Engineer: The target is an acyl-CoA thioesterase from Flavobacteriaceae, possibly a single domain of it: MNFKKTFEFSVTVTKDDLDEFNHVNNIRYIQWIQDIAKAHWQQIATEDIYNSYFWVVRKHIVDYKASAHLYDEVKITTKFMDAQGATAKSIIEMHNNSTQKIILKAETTWCLMATHTKRPTRVTKEIDAILN

The starting design is a 94-residue minibinder: RDPRKGAQAFVPFPFNISVAVYRDGLAAIYAGEFGRPDMRVVAVIPYEKNRRREVRLPDGFSVATALDERNRLTVTLTDPKGRRYRKSPPLEER

This is the structural model for those sequences.
């Protein structure tokens, strides 16, 4: 059994990511959290599960540790935590890829939704196994 | 049809763009939302040792492959604003 706990990619900072102080805009990091979560789900879900369920965000807790700047390469990693009821949490870290310094840590709470009802649904053992 | 079937690696990116990497040295670039019937191949590019290959896609996107001497493949999506998304998927040994 292969264990797939984490997913990662990197992203290069461009001018439109910056605020007026030439640091990455704090809202941009939240967009990147959502981008990597969608990519991670596309990597691990079967086609049937992807079409039968979707996740909606309930909560982001973001701890901004350091700034990122133009042309930095930001390595973004995510993993799902064990699910409880209809929710699961993901842990996200962002590091400067050159210096390995932490930029951000986040915890995002997701609610699993059934596509056909549009209502919250329990994370089954099958879905929980995909998240591990 | 699942684009991951038959590929040695699958690299999803934002913007409903993804890349399937095959053992024969080709990478297929898919456009369209995963799991939808209109998801389709829009380009195929090679990946070759010590070479970078790039293809332009509509709307200012591009995808590149770069394979180094240690057999590490890097796949890069560049968006219309020049933002690059990179992943180095594990490749099967052979």
């Amino acid at each position: 059994m292969n264990f797939k706990k984490t997913f990662e990619f990197s992203v290069t900072v461009t001018k439109d990511d910056l605020d007026e102080f030439n640091h990455v805009n704090n809202i941009r990091y939240i967009q990147w959290i959502q981008d990597i979560a969608k990519a991670h789900w596309q990597q691990i879900a079967t086609e049937d599960i992807y079409n039968s369920y979707f996740w909606v965000v309930r909560k982001h807790i973001v701890d901004y540790k350091a700034s990122a700047h133009l042309y930095d390469e930001v390595k973004i990693t995510t993993k799902f935590m064990d699910a409880q009821g209809a929710t699961a949490k993901s842990i996200i870290e962002m590091h400067n890829n050159s210096t390995q310094k932490i930029i951000l840590k986040a915890e995002t709470t997701w609610c699993l939704m059934a596509t056909h009802t549009k209502r919250p649904t329990r994370v089954t053992k099958e879905i929980d196994a995909i998240l591990n | 049809r699942d684009p991951r079937k038959g590929a040695q690696a699958f690299v999803p990116f934002p913007f409903n763009i993804s890349v399937a990497v095959y053992r024969d040295g080709l990478a297929a670039i898919y456009a369209g939302e995963f799991g939808r019937p209109d998801m389709r191949v829009v380009a195929v590019i090679p990946y070759e040792k010590n070479r970078r290959r790039e293809v332009r896609l509509p709307d200012g996107f591009s995808v590149a492959t770069a394979l180094d001497e240690r057999n590490r493949l890097t796949v890069t999506l560049t968006d219309p604003k020049g933002r690059r998304y990179r992943k180095s998927p594990p490749l099967e040994e052979r």

How does it sit?

Analyst: The binder's strand 8 pairs with a target strand, R84 and R86 making backbone hydrogen bonds to target T12 and S10. Binder P12, P14, Y85 and K87 cover the patch around target F7 and F9. Binder K81 and R83 meet the acidic target pair D16 and D17, while loop residues R4 and F34 contact the target stretch from Q42 to Y50. All structures and outcomes here are computed predictions, not measurements.

Engineer: If the starting design acquires R4K, which way would binding move?

Analyst: Upward, by prediction, so this becomes the running best. Lysine keeps arginine's hydrogen bonds to the backbone of target Q42, Q43 and A45 and adds packing against Q43. Binder F34 also gains contact with target T46. The compact amine may fit this helix end more neatly.

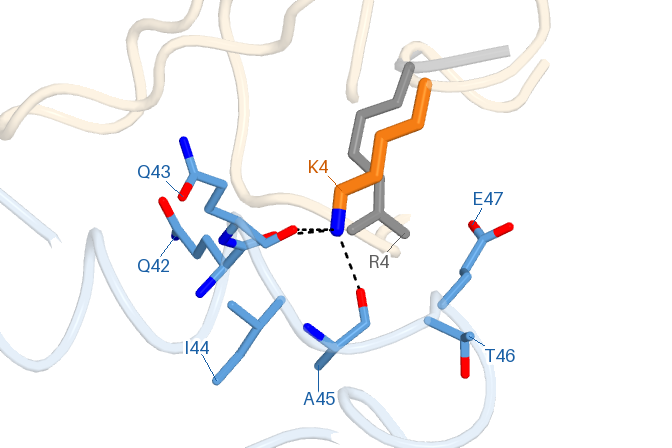
R4K, with the old side chain gray, the new one orange, and target residues Q42 through E47 blue. Each close-up shows one of several predicted models, with close polar atoms joined by dashes; the discussion ignores those that don't recur across predictions.

Engineer: Is binding better after P12A, or not?

Analyst: No, it's predicted to be far worse. This strand 1 proline rests against target F7, A39, Q42 and Q43, whereas alanine reaches only A39 and Q42. The ring probably fills a space between the target's strand and helix that a methyl cannot.

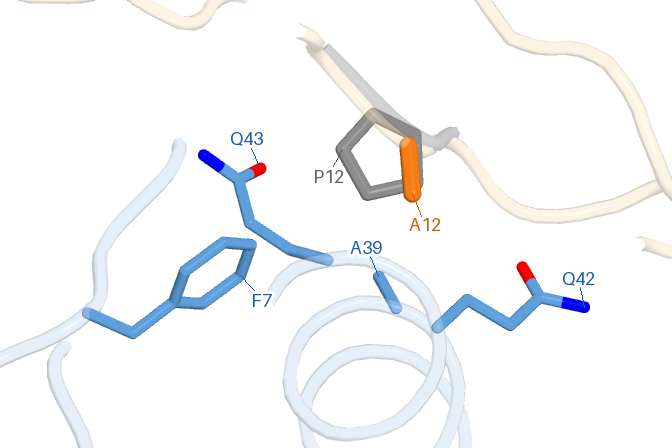
P12A beside target F7, A39, Q42 and Q43.

Engineer: Is the R86Y variant a gain or a loss?

Analyst: A large predicted loss. Arginine pairs its backbone with target S10 and forms a salt bridge with E73. With tyrosine, the binder has no reliable placement, so contacts cannot reveal the cause.

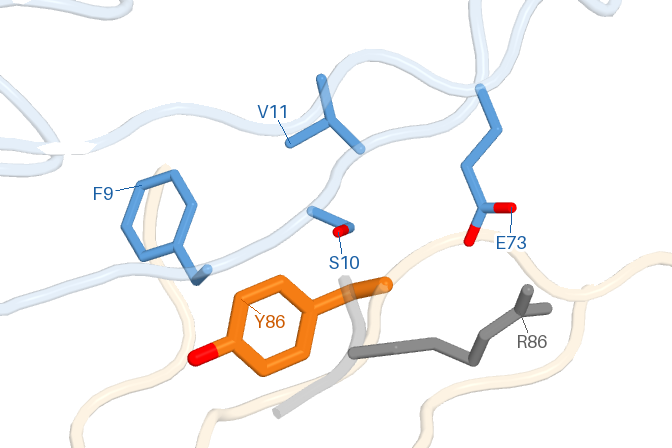
R86Y with target F9, S10, V11 and E73.

Engineer: Which direction does binding move with R36P?

Analyst: Sharply downward, as modelled. This loop arginine only grazes target N51. Proline meets target E47, and binder N16 gains a hydrogen bond to target K38, but binder G35 loses its bond to N51 and K4 its packing against target Q43. Proline may restrict the loop to a less suitable shape.

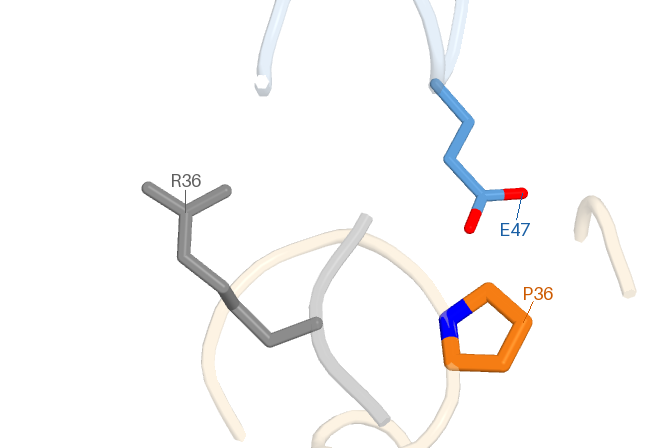
R36P near target E47, with the old binder overlaid on the new pose.

Engineer: Suppose the running best acquires R83H. Where would binding go?

Analyst: Upward, the prediction says. Both residues touch target V11 and T14 and hydrogen-bond to T14. Histidine trades the salt bridge with target D17 for packing and a hydrogen bond there, and the like-charge approach to target R28 disappears. Closer fit and less repulsion may both help. The running best is now R4K/R83H.

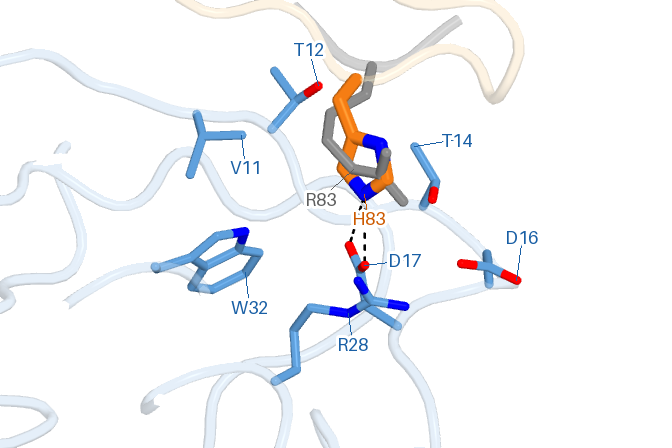
R83H among target residues including V11, T14, D17 and R28.

Engineer: Does K4F make binding better?

Analyst: No, the computed result is much worse, with no dependable pose. A phenyl ring cannot donate lysine's hydrogen bonds to the backbone of target Q42, Q43 and A45. Arginine makes them too, which suggests this position needs a donor.

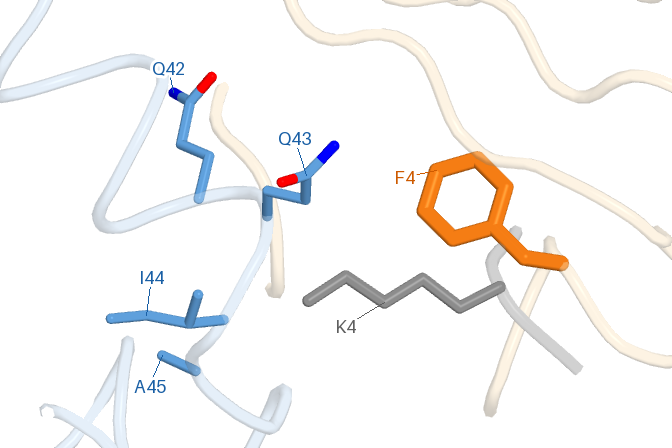
K4F laid onto the earlier pose, beside target Q42 through A45.

Engineer: Would you call K81R a gain or a loss?

Analyst: Neither; it's a predicted wash, and lysine stays. Either residue reaches from the loop to lie against target D16 and form a salt bridge, so the two positive groups seem interchangeable.

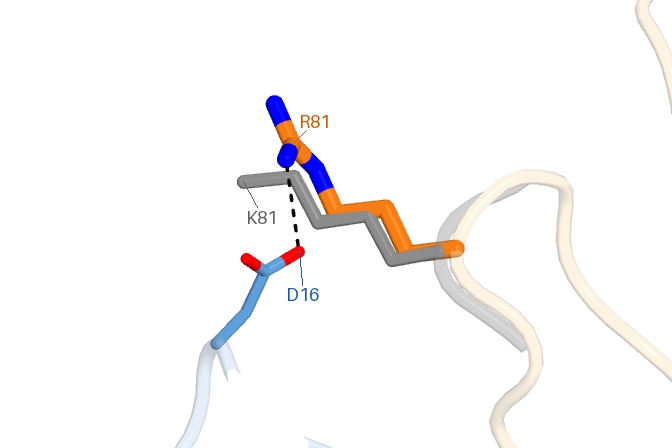
K81R next to target D16.

Engineer: Which way does binding go with R84Y?

Analyst: Steeply downward, by prediction. Arginine lies against target T12 and pairs with its backbone. In the variant's different pose, tyrosine pairs with target S10, packs against S10 and V11, and hydrogen-bonds to E73. The strand appears to slip into a less favorable register.

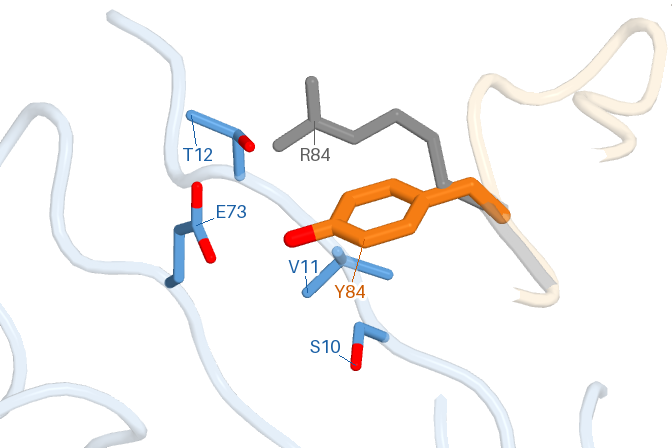
R84Y with target S10, V11, T12 and E73, the old binder overlaid on the new pose.

Engineer: If the running best takes on G35L, how would binding move?

Analyst: It's expected to fall a long way. Glycine's backbone bond to target N51 gives way to leucine packing against E47 and Y50. The pose shifts, and despite some new contacts, binder F10 loses its backbone bond to target Q43 and K4 its packing there. The loop may need glycine's small size or flexibility.

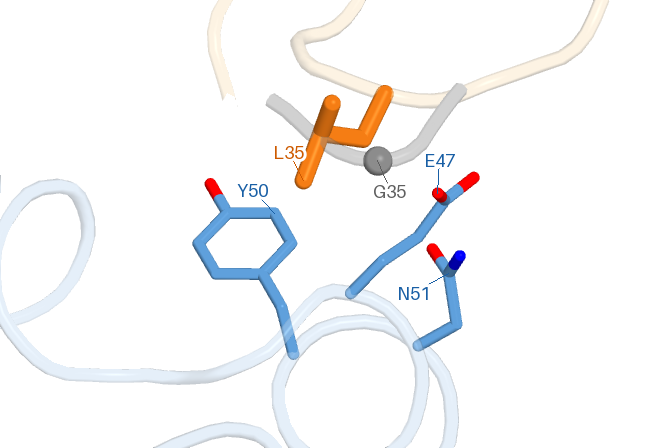
G35L beside target E47, Y50 and N51.

Engineer: Is binding better after F34L?

Analyst: No, far worse in the prediction. Phenylalanine nestles against target Q42, T46, E47 and Y50, while the leucine variant finds no convincing placement. A broad, flat ring plausibly spans this surface better than a branched side chain.

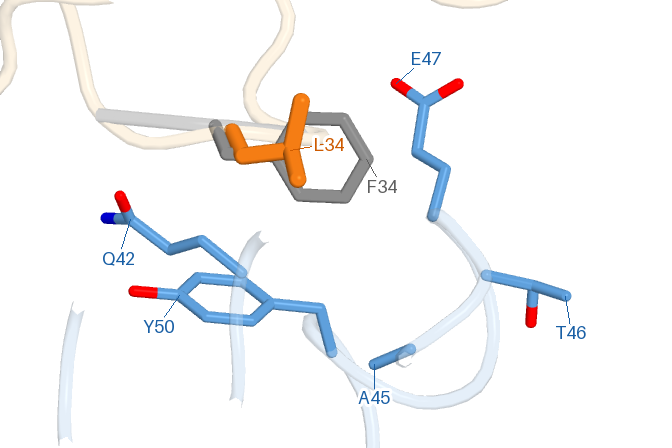
F34L laid onto the earlier pose, with target Q42, A45, T46, E47 and Y50.

Engineer: In your view, is F10L a gain or a loss?

Analyst: A heavy loss, as computed. Phenylalanine's backbone hydrogen-bonds to target Q43; leucine holds no consistent target contact, and the pose changes. Leucine has the same backbone, so the effect may be indirect, perhaps through the ring supporting strand 1.

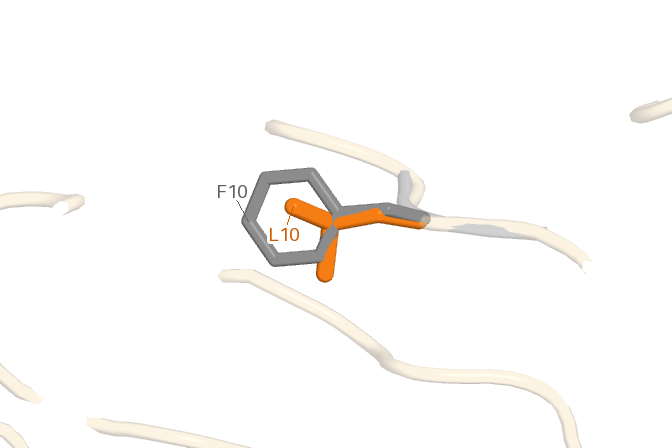
F10L with the old binder overlaid on the new pose and no target residue close enough to draw.

Engineer: Which direction does K87Q take binding?

Analyst: Upward, as modelled. Lysine touches target F7 and hydrogen-bonds to the backbone of E8. Glutamine gives up that bond but packs against both F7 and F9, and a neutral side chain may sit more comfortably by those rings. The running best becomes R4K/R83H/K87Q.

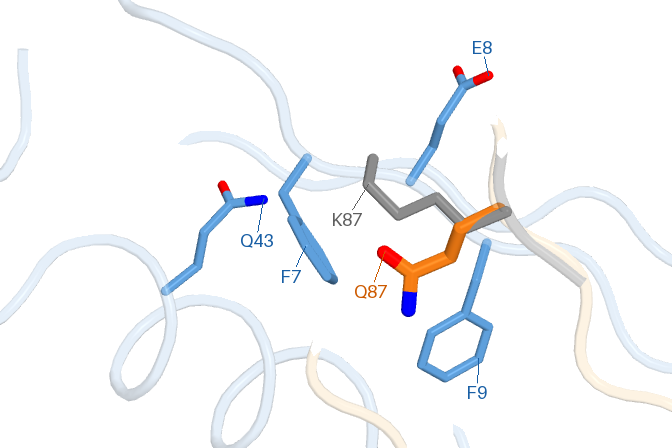
K87Q with target F7, E8, F9 and Q43.

Engineer: Were the running best to acquire R84K, where would binding move?

Analyst: Probably nowhere; the prediction stays about flat, so arginine remains. Lysine preserves the backbone bonds and packing at target T12. Unlike tyrosine, both flexible, positive side chains keep the strand in register, which may be what matters.

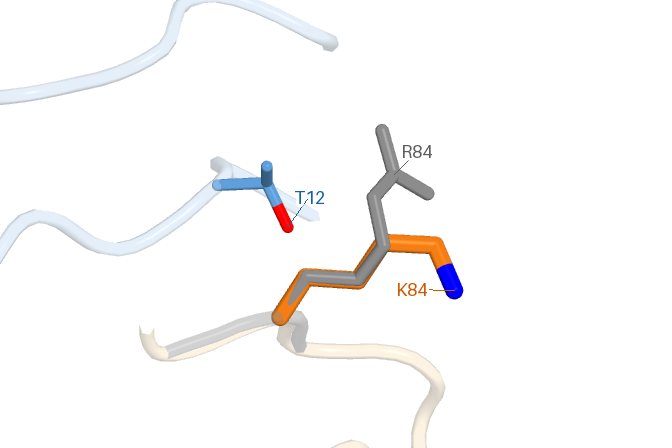
R84K against target T12.

Engineer: Is binding better with D2E, or not?

Analyst: Not better; it's predicted to be about unchanged, and aspartate stays. The longer glutamate reaches from the loop to touch target E47, but still puts one negative charge near another. Binder F10 also loses packing against target Q43, so the changes may cancel.

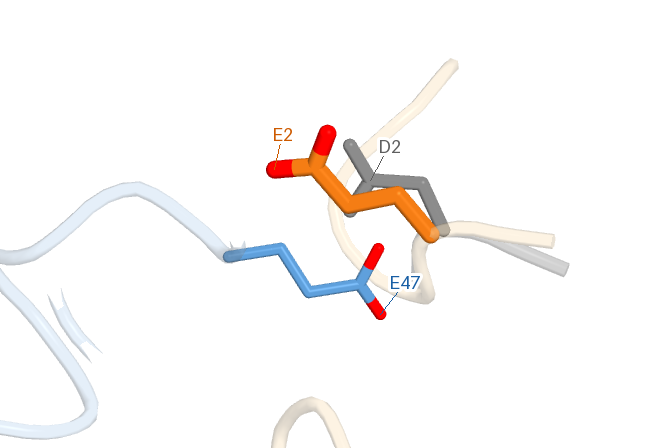
D2E near target E47.

Engineer: Does R86I count as a gain or a loss?

Analyst: Seemingly neither, by prediction, so arginine is kept. Isoleucine retains the backbone pairing with target S10 without the salt bridge to E73, making that bridge look dispensable. Tyrosine's earlier result may therefore reflect its shape or bulk more than the missing charge.

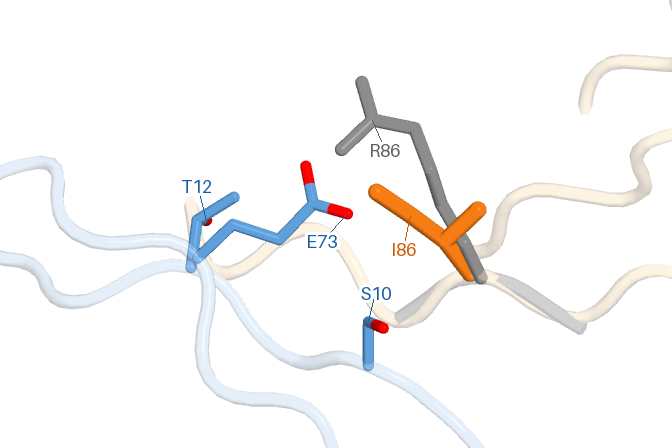
R86I with target S10, T12 and E73.

Engineer: Which way does binding move with N16H?

Analyst: Far downward, as computed. This loop asparagine only brushes target K38 and Q42, yet the histidine variant cannot be placed with confidence. Such slight contacts don't explain the drop.

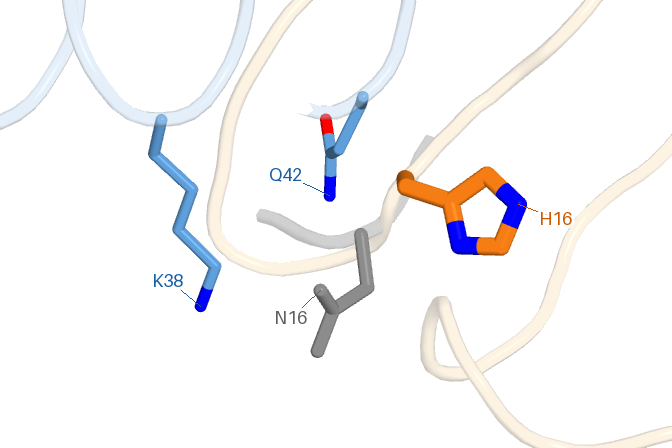
N16H beside target K38 and Q42.

Engineer: Which design is best overall?

Analyst: R4K/R83H/K87Q, predicted to bind far better than the start, with a confidently modelled interface: RDPKKGAQAFVPFPFNISVAVYRDGLAAIYAGEFGRPDMRVVAVIPYEKNRRREVRLPDGFSVATALDERNRLTVTLTDPKGHRYRQSPPLEER

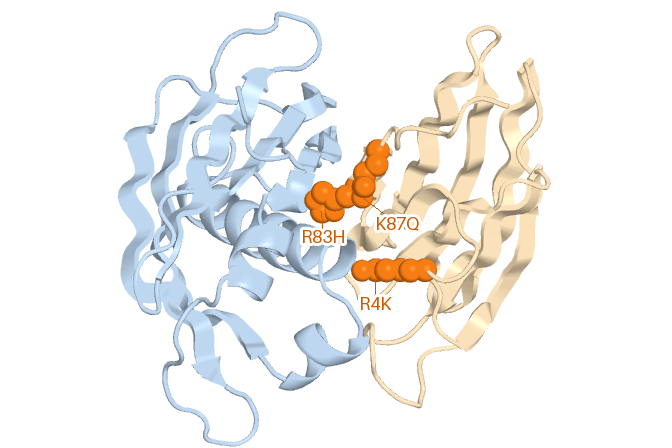
The final complex, with the target pale blue, the binder pale orange and the R4K/R83H/K87Q side chains as orange spheres.

Engineer: What does this target want from a binder?

Analyst: The predictions favor a strand paired with target T12 and S10, with arginine or lysine at binder position 84 and arginine or isoleucine at 86. Nearby, they favor histidine at 83 against target T14 and D17, and accept either lysine or arginine at 81 opposite target D16. Over target F7 and F9, they favor glutamine at 87 and proline at 12. Binder P14 and Y85 also pack there, though no substitution tests them.

Along the target's helices, they favor a hydrogen-bond donor at binder position 4, preferably lysine, phenylalanines at 10 and 34, and glycine at 35. They disfavor phenylalanine at 4, tyrosine at 84 or 86, alanine at 12, and leucine at 10, 34 or 35. They also disfavor histidine at 16 and proline at 36, so even a loop position with little target contact may not be free to change.